# Recognizing an exposed strand: a minibinder for an archaeal FeoA protein

This site on an archaeal FeoA family protein poses a mixed chemical problem. A strand edge offers backbone hydrogen bonds, nonpolar side chains lie on either side of it, and arginines and a lysine border the patch. A partner has to cover the greasy surface without leaving the polar groups buried and unpaired.

Target sequence: MNSCGSISGGGLPLAFLLEGEEGNVVEVRGGRGLAQRLSEMGLTPSTKVLVLRSCPQGPMLISFRGSRIALGRGITMKILVSRLEGP

Starting minibinder, 64 residues: QENISKENMVIFFDKETGKIYQFDYGEPIEIISFKEFRKLMKKLGLLELLKELEEFLKENKEKQ

Here is the predicted structure of the unmutated complex.
């Protein structure tokens, strides 16, 4: 996989992270309700998250701050993260 | 009854309280029982995920 020219420092949907990858939350879209609820759980901008499981066409399991959250694919498309990528 | 789908589900497992929180996009947060959580995971076909989370929840339930 050639990632040399595709390394991104901007926000991309959480859905695009692979199992074992980490990212920092940049922004939560989806309106006031979703962003507020995730914030109440501690999932706020700059929070570091780790992808524990990623099911094809299904939800992701994310670890952050010692807790875990299972997020549907529609939700993971609305959470933008800054990914740390290898080459 | 439930509007939860694979696309819109959010289920939060709070280590500090040991509780499972569920909400739809745009709906209030609800605390759900472990049995309801298991039913949801089975309904969505996420049994491997369920097993990982069961161990996480058992540790909190033993209450330390």

Structures and outcomes alike are computed, with binding judged by a predicted score rather than by experiment. Each mutant is made from, and compared with, the reference: the best design so far, initially the starting one.

## 1. Y25E/E27Q

The loop mutant Y25E/E27Q is superior by the score and becomes the reference. Like the tyrosine, E25 lies against target L34, but it adds a salt bridge to target K78 and a hydrogen bond to the target's G31 backbone. Position 27 keeps its backbone hydrogen bond to target R37. Charge pairing is the likely benefit, although the changes are not separated.

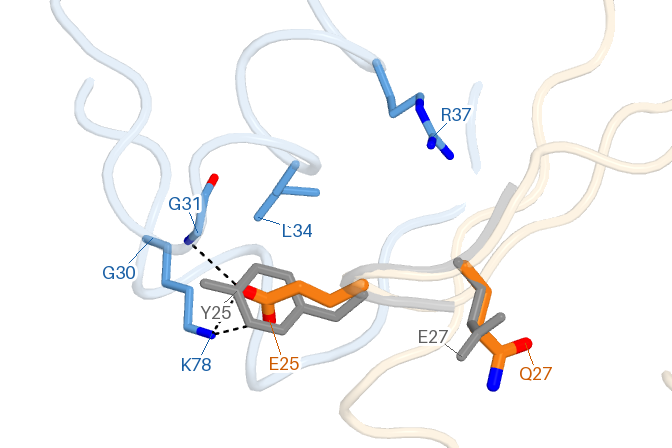
Y25E/E27Q near target G31, L34, R37 and K78, with old side chains gray, new ones orange and target residues blue. Throughout, dashed lines are the polar contacts of just the one model drawn; the text goes by what most predictions agree on, which may be fewer bonds.

## 2. F13E/L53R

F13E/L53R is far inferior by the score. In the reference, F13 of the binder's first strand pairs with the backbone of target R68 and leans on that residue, while L53 of its second helix touches target L61 and R68. The mutant cannot be placed reliably. Introducing charges into this nonpolar packing may be the cause.

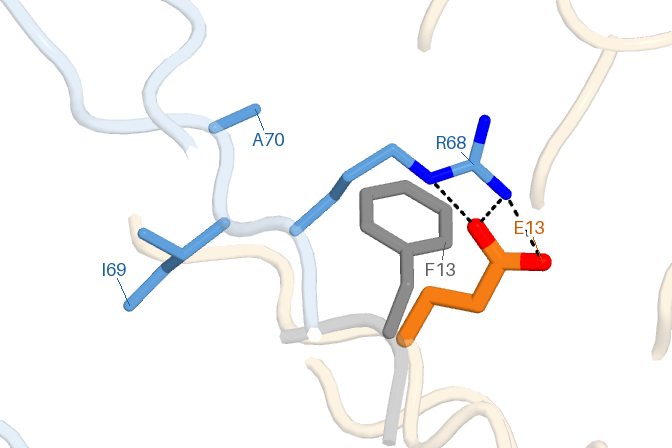
F13E beside target R68, I69 and A70.

## 3. F12D/F56W

By the score, F12D/F56W is markedly inferior. Strand residue F12 ordinarily nestles among target M41, F64, S67 and I69, and helical F56 meets target S67 and R68. No dependable complex is predicted. Aspartate seems ill suited to a largely hydrophobic pocket, though the bulkier tryptophan may contribute.

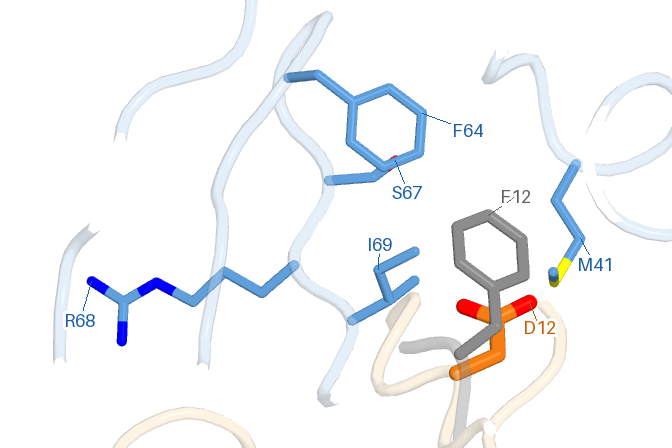
F12D among target M41, F64, S67 and I69.

## 4. L49Q/F56Y

L49Q/F56Y, in the second helix, is comparable by the score and is not retained. Position 49 moves from target L61 to C55 and P59. Y56 stays against target R68 and trades packing with S67 for a hydrogen bond to the G66 backbone. Binder L50 gains contact with target P59 and A70, but binder F13 and L53 stop packing against target R68, and binder E48 loses its salt bridge to target R53. Gains and losses may cancel.

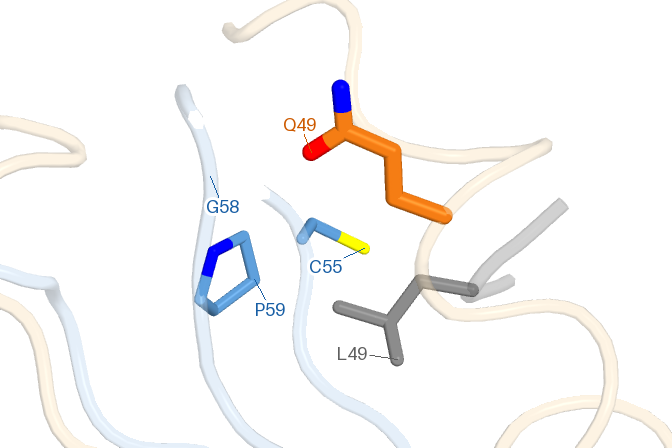
L49Q near target C55, G58 and P59, with the old binder laid onto the new pose.

## 5. K6M/F13G

K6M/F13G proves far inferior by the score. Loop residue K6 of the reference hydrogen-bonds to the backbone of target Q57, and F13 pairs with target R68; the mutant's arrangement is uncertain. Flexible glycine plausibly destabilizes the pairing strand, but an effect of methionine cannot be excluded.

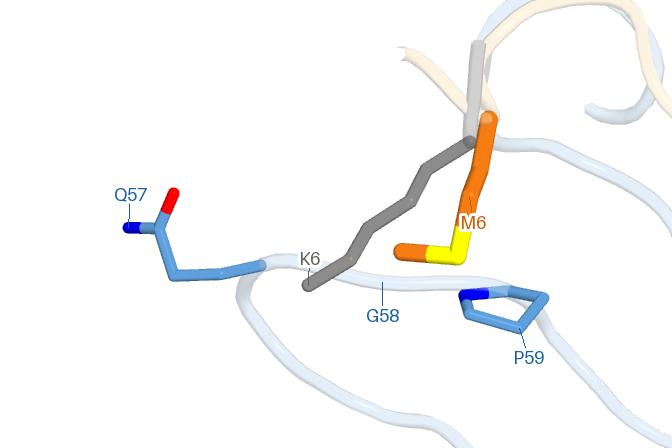
K6M beside target Q57, G58 and P59.

## 6. K6L/E7Q

K6L/E7Q leaves the score essentially unchanged, and the reference stands. L6 exchanges the hydrogen bond to target Q57 for nonpolar contact with target P59. Its loop neighbor Q7 preserves backbone bonds to target G74 and I75, which need no particular side chain.

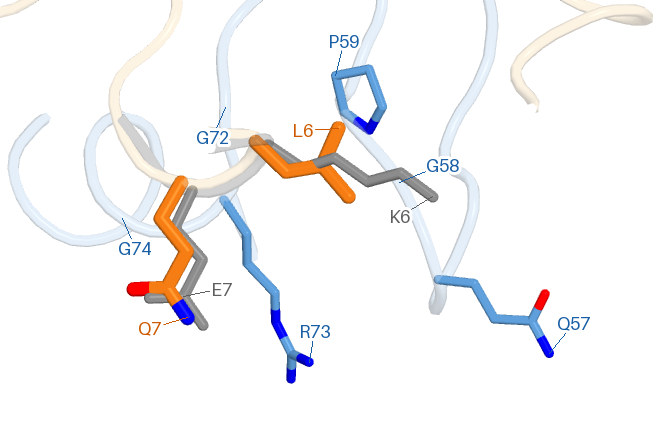
K6L/E7Q near target Q57, P59, G72 and G74.

## 7. F13I/L49I

F13I/L49I is superior by the score, and both changes are carried forward. I13 keeps the backbone pairing with target R68 while giving up the ring's packing. Where L49 touched target L61, I49 also reaches C55 and P59. Binder E52 gains target L61, and binder V10 loses target I75. Broader nonpolar coverage could explain the result, as could isoleucine's preference for strands.

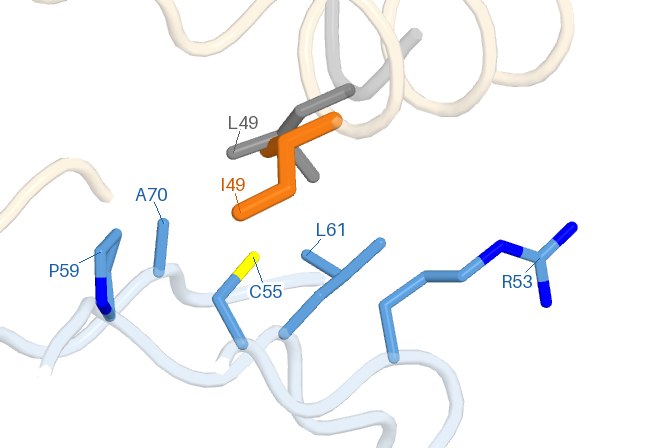
L49I among target C55, P59, L61 and A70.

## 8. Q27E/E52D

Q27E/E52D is level with the reference by the score and is set aside. Position 27 still bonds to target R37 through its backbone. In the second helix, the shorter D52 maintains the salt bridge to target R53 and contact with L61, and adds packing against that arginine. Either acid apparently reaches.

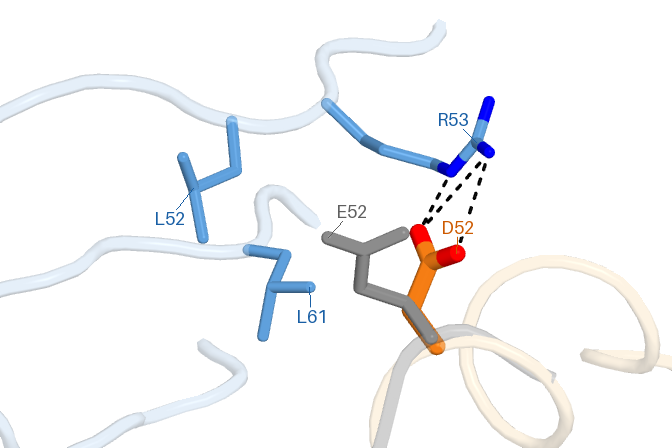
E52D beside target L52, R53 and L61.

## 9. K6P/I29P

The loop changes K6P/I29P make no appreciable difference to the score, so the reference remains. Position 6 only grazes target G72 and R73 before and after, and P29 covers target R37 and M41 as isoleucine does. New packing joins binder Y21 to target M41, binder F23 to target L38 and binder E25 to target K78, without evident net benefit.

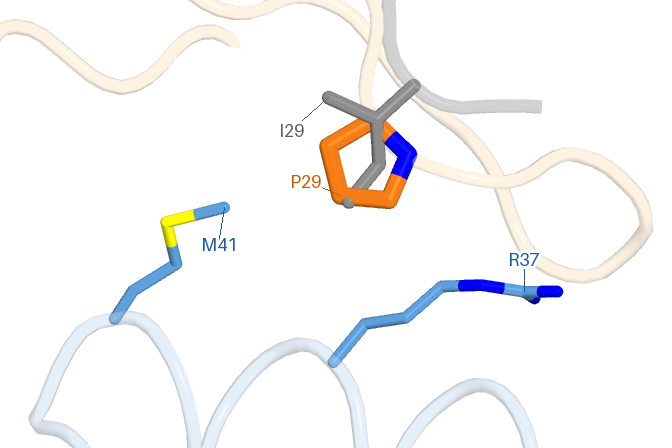
I29P beside target R37 and M41.

## 10. E52D/L53M

E52D/L53M is about equivalent by the score and is not adopted. D52 conserves the salt bridge to target R53. M53 stays on target L61 and swaps R68 for A70, suggesting that a flexible nonpolar chain can stand in for leucine.

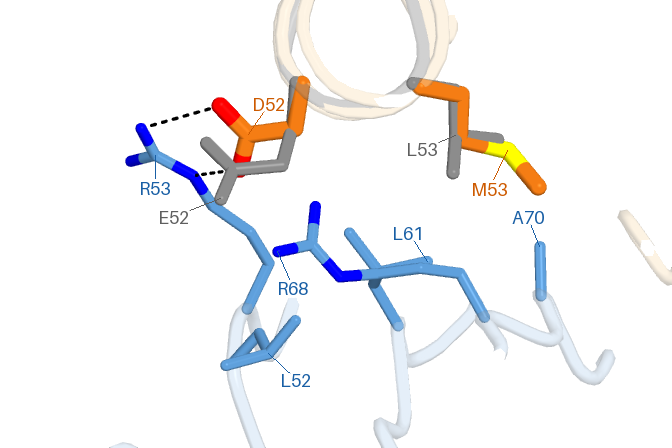
E52D/L53M near target R53, L61, R68 and A70.

## 11. I13A/I29Y

I13A/I29Y is inferior by the score. A13 still pairs with the backbone of target R68, but Y29 merely brushes target R37 and E40, abandoning isoleucine's packing against R37 and M41. Added contact between binder E52 and target R53 does not compensate. A poorly fitting ring, alanine's weaker strand preference or both may be responsible.

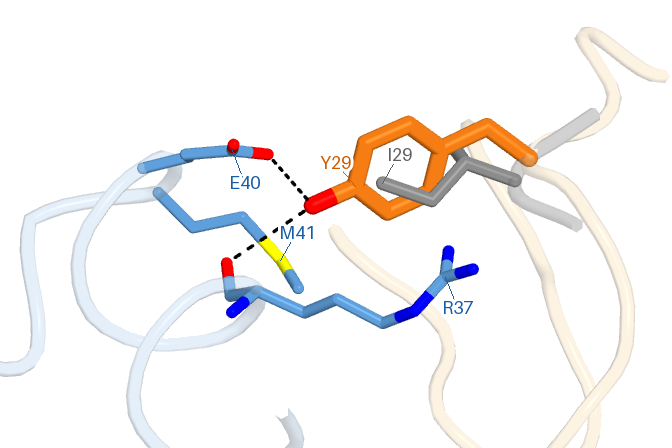
I29Y near target R37, E40 and M41.

## 12. I11V/E52D

With I11V/E52D the score hardly moves, and the reference is kept. Strand residue V11 retains backbone pairing with target A70, and D52 holds glutamate's contacts with target R53 and L61. Binder V10 and E25 gain contact with target I75, but the pair behaves as a conservative exchange.

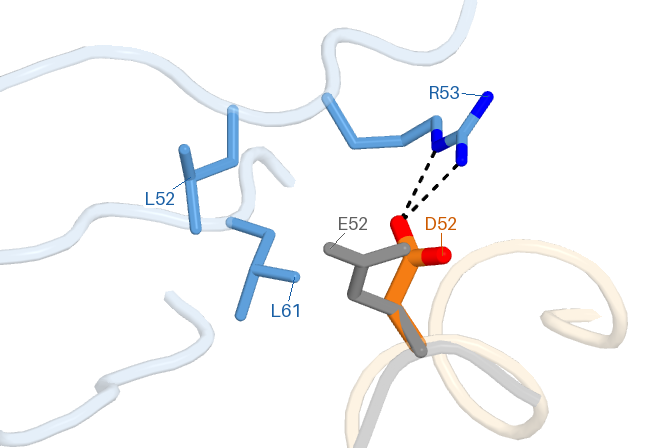
E52D with target L52, R53 and L61.

## 13. F12Y/E48T

F12Y/E48T scores on a par with the reference and goes no further. Y12 fills the same pocket as phenylalanine and adds a hydrogen bond to target S67. Helical T48 forfeits the salt bridge to target R53, against which binder E52 now packs. The effects may offset each other, or each may be small.

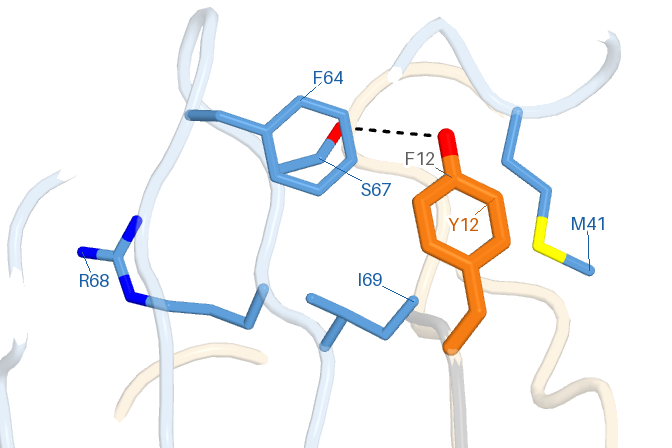
F12Y among target M41, F64, S67 and I69.

## 14. I29P/K43R

By the score, I29P/K43R is superior, making it the new reference. P29 preserves packing with target R37 and M41, and binder Y21, F23 and E25 again gain target M41, L38 and K78, respectively. Position 43, in the first helix, has no persistent target contact as lysine or arginine. Because K6P/I29P makes the same gains without improving, the contacts do not explain the difference.

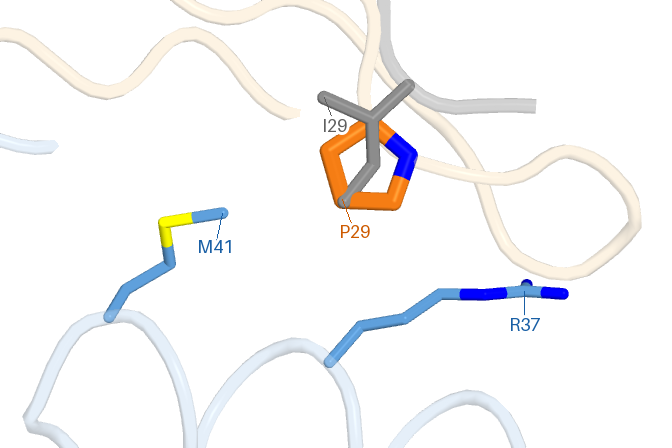
I29P with target R37 and M41.

## 15. I11V/G18L

I11V/G18L is superior by the score and replaces the reference. V11 pairs with target A70 as isoleucine does, and position 18, in the second strand, makes no lasting target contact either way. Elsewhere, binder K6, M9 and I49 pick up packing with target P59, A70 and L61, respectively. Replacing glycine may steady the binder's sheet, but that change is not tested alone.

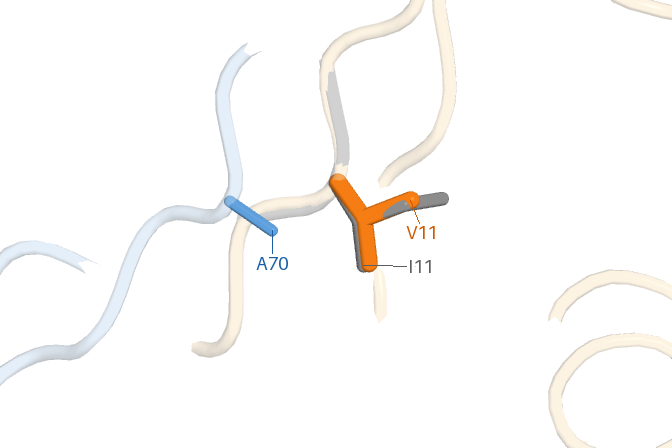
I11V beside target A70.

## 16. E52D/L53M

On this reference, E52D/L53M scores about the same and is not kept. D52 retains the salt bridge to target R53, though it no longer packs against it. M53 adds target A70 to leucine's partners, L61 and R68. The extra contact brings no clear gain in predicted binding.

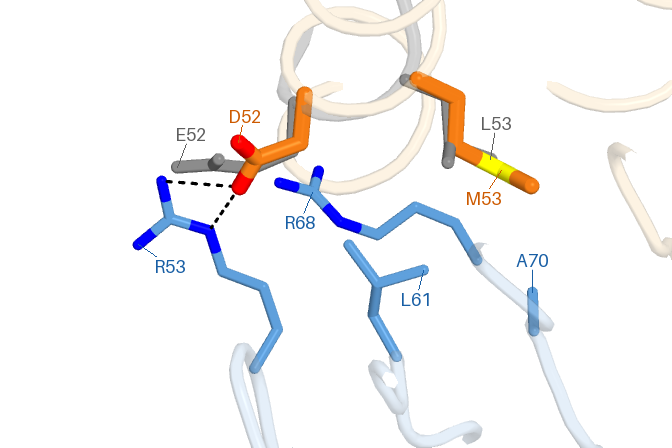
E52D/L53M with target R53, L61, R68 and A70.

## 17. Q27E/E52D

Q27E/E52D is again comparable by the score, leaving the reference in place. The backbone bond to target R37 and the salt bridge to target R53 survive, and binder E25 gains target I75. A negative charge at position 27 seems to add little, despite the nearby arginine.

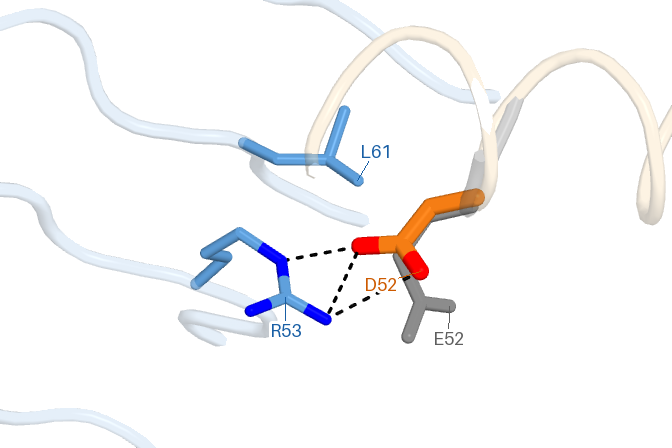
E52D beside target R53 and L61.

## 18. F12S/K15E

F12S/K15E is inferior by a wide margin in the score. In the reference, F12 fills its pocket, while loop residue K15 lies along target R65, G66 and S67 and bonds to S67 through its backbone. The mutant finds no convincing orientation. Serine, like aspartate, probably leaves the pocket unfilled, although the charge reversal may also matter.

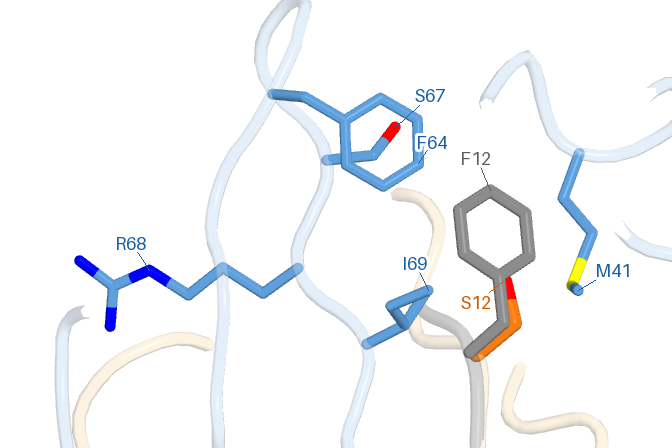
F12S among target M41, F64, S67 and I69.

## 19. D14A/Q27M

D14A/Q27M is far inferior by the score. D14, at the end of the first strand, only skims target S67, and Q27 uses its backbone to engage target R37. These contacts do not explain why the predicted complex becomes unreliable. The aspartate might support the binder's own adjacent turn, but methionine could share the blame.

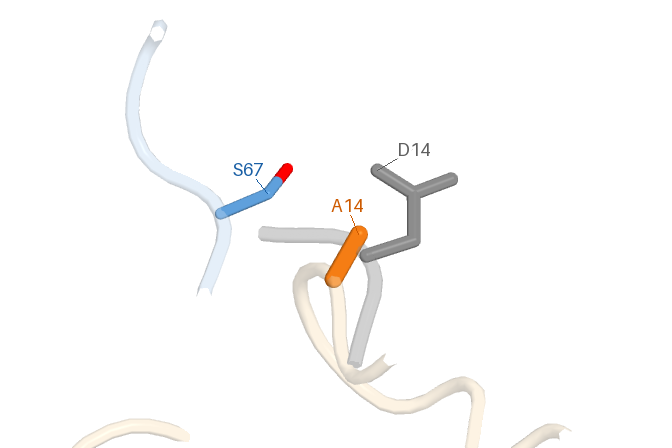
D14A beside target S67.

## What the target asks of a binder

The best design overall is mutant 15, far superior to the start by the score. It carries I11V/F13I/G18L/Y25E/E27Q/I29P/K43R/L49I, and its interface is predicted with confidence.

Final sequence: QENISKENMVVFIDKETLKIYQFDEGQPPEIISFKEFRKLMKRLGLLEILKELEEFLKENKEKQ

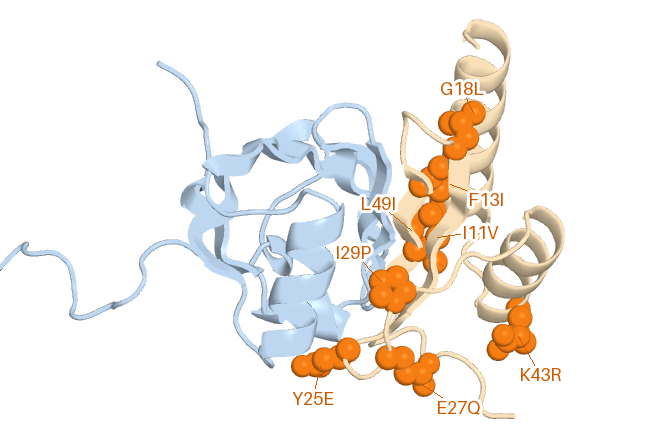
The final complex, with the target pale blue, the binder pale orange and side chains that differ from the start as orange spheres.

The predictions favor a binder that extends the target's sheet, pairing binder positions 9, 11 and 13 with target G72, A70 and R68. Branched nonpolar residues suit 11 and 13. Position 12 calls for an aromatic ring, phenylalanine or tyrosine, against target M41, F64 and I69.

On one flank, the favored design sets aromatic residues 21 and 23 and a compact nonpolar residue 29 against the target helix bearing R37 and M41, with an acid at 25 facing target K78. On the other, nonpolar residues 49 and 53 cover the patch around target L61, and either acid at 52 pairs with target R53.

The predictions disfavor small polar residues at 12; glycine, glutamate and perhaps alanine at 13; loss of aspartate at 14; and possibly tyrosine at 29 or arginine at 53. Each warning rests on paired changes, but every large loss in predicted binding involves binder position 12, 13 or 14, making this the stretch to alter most cautiously.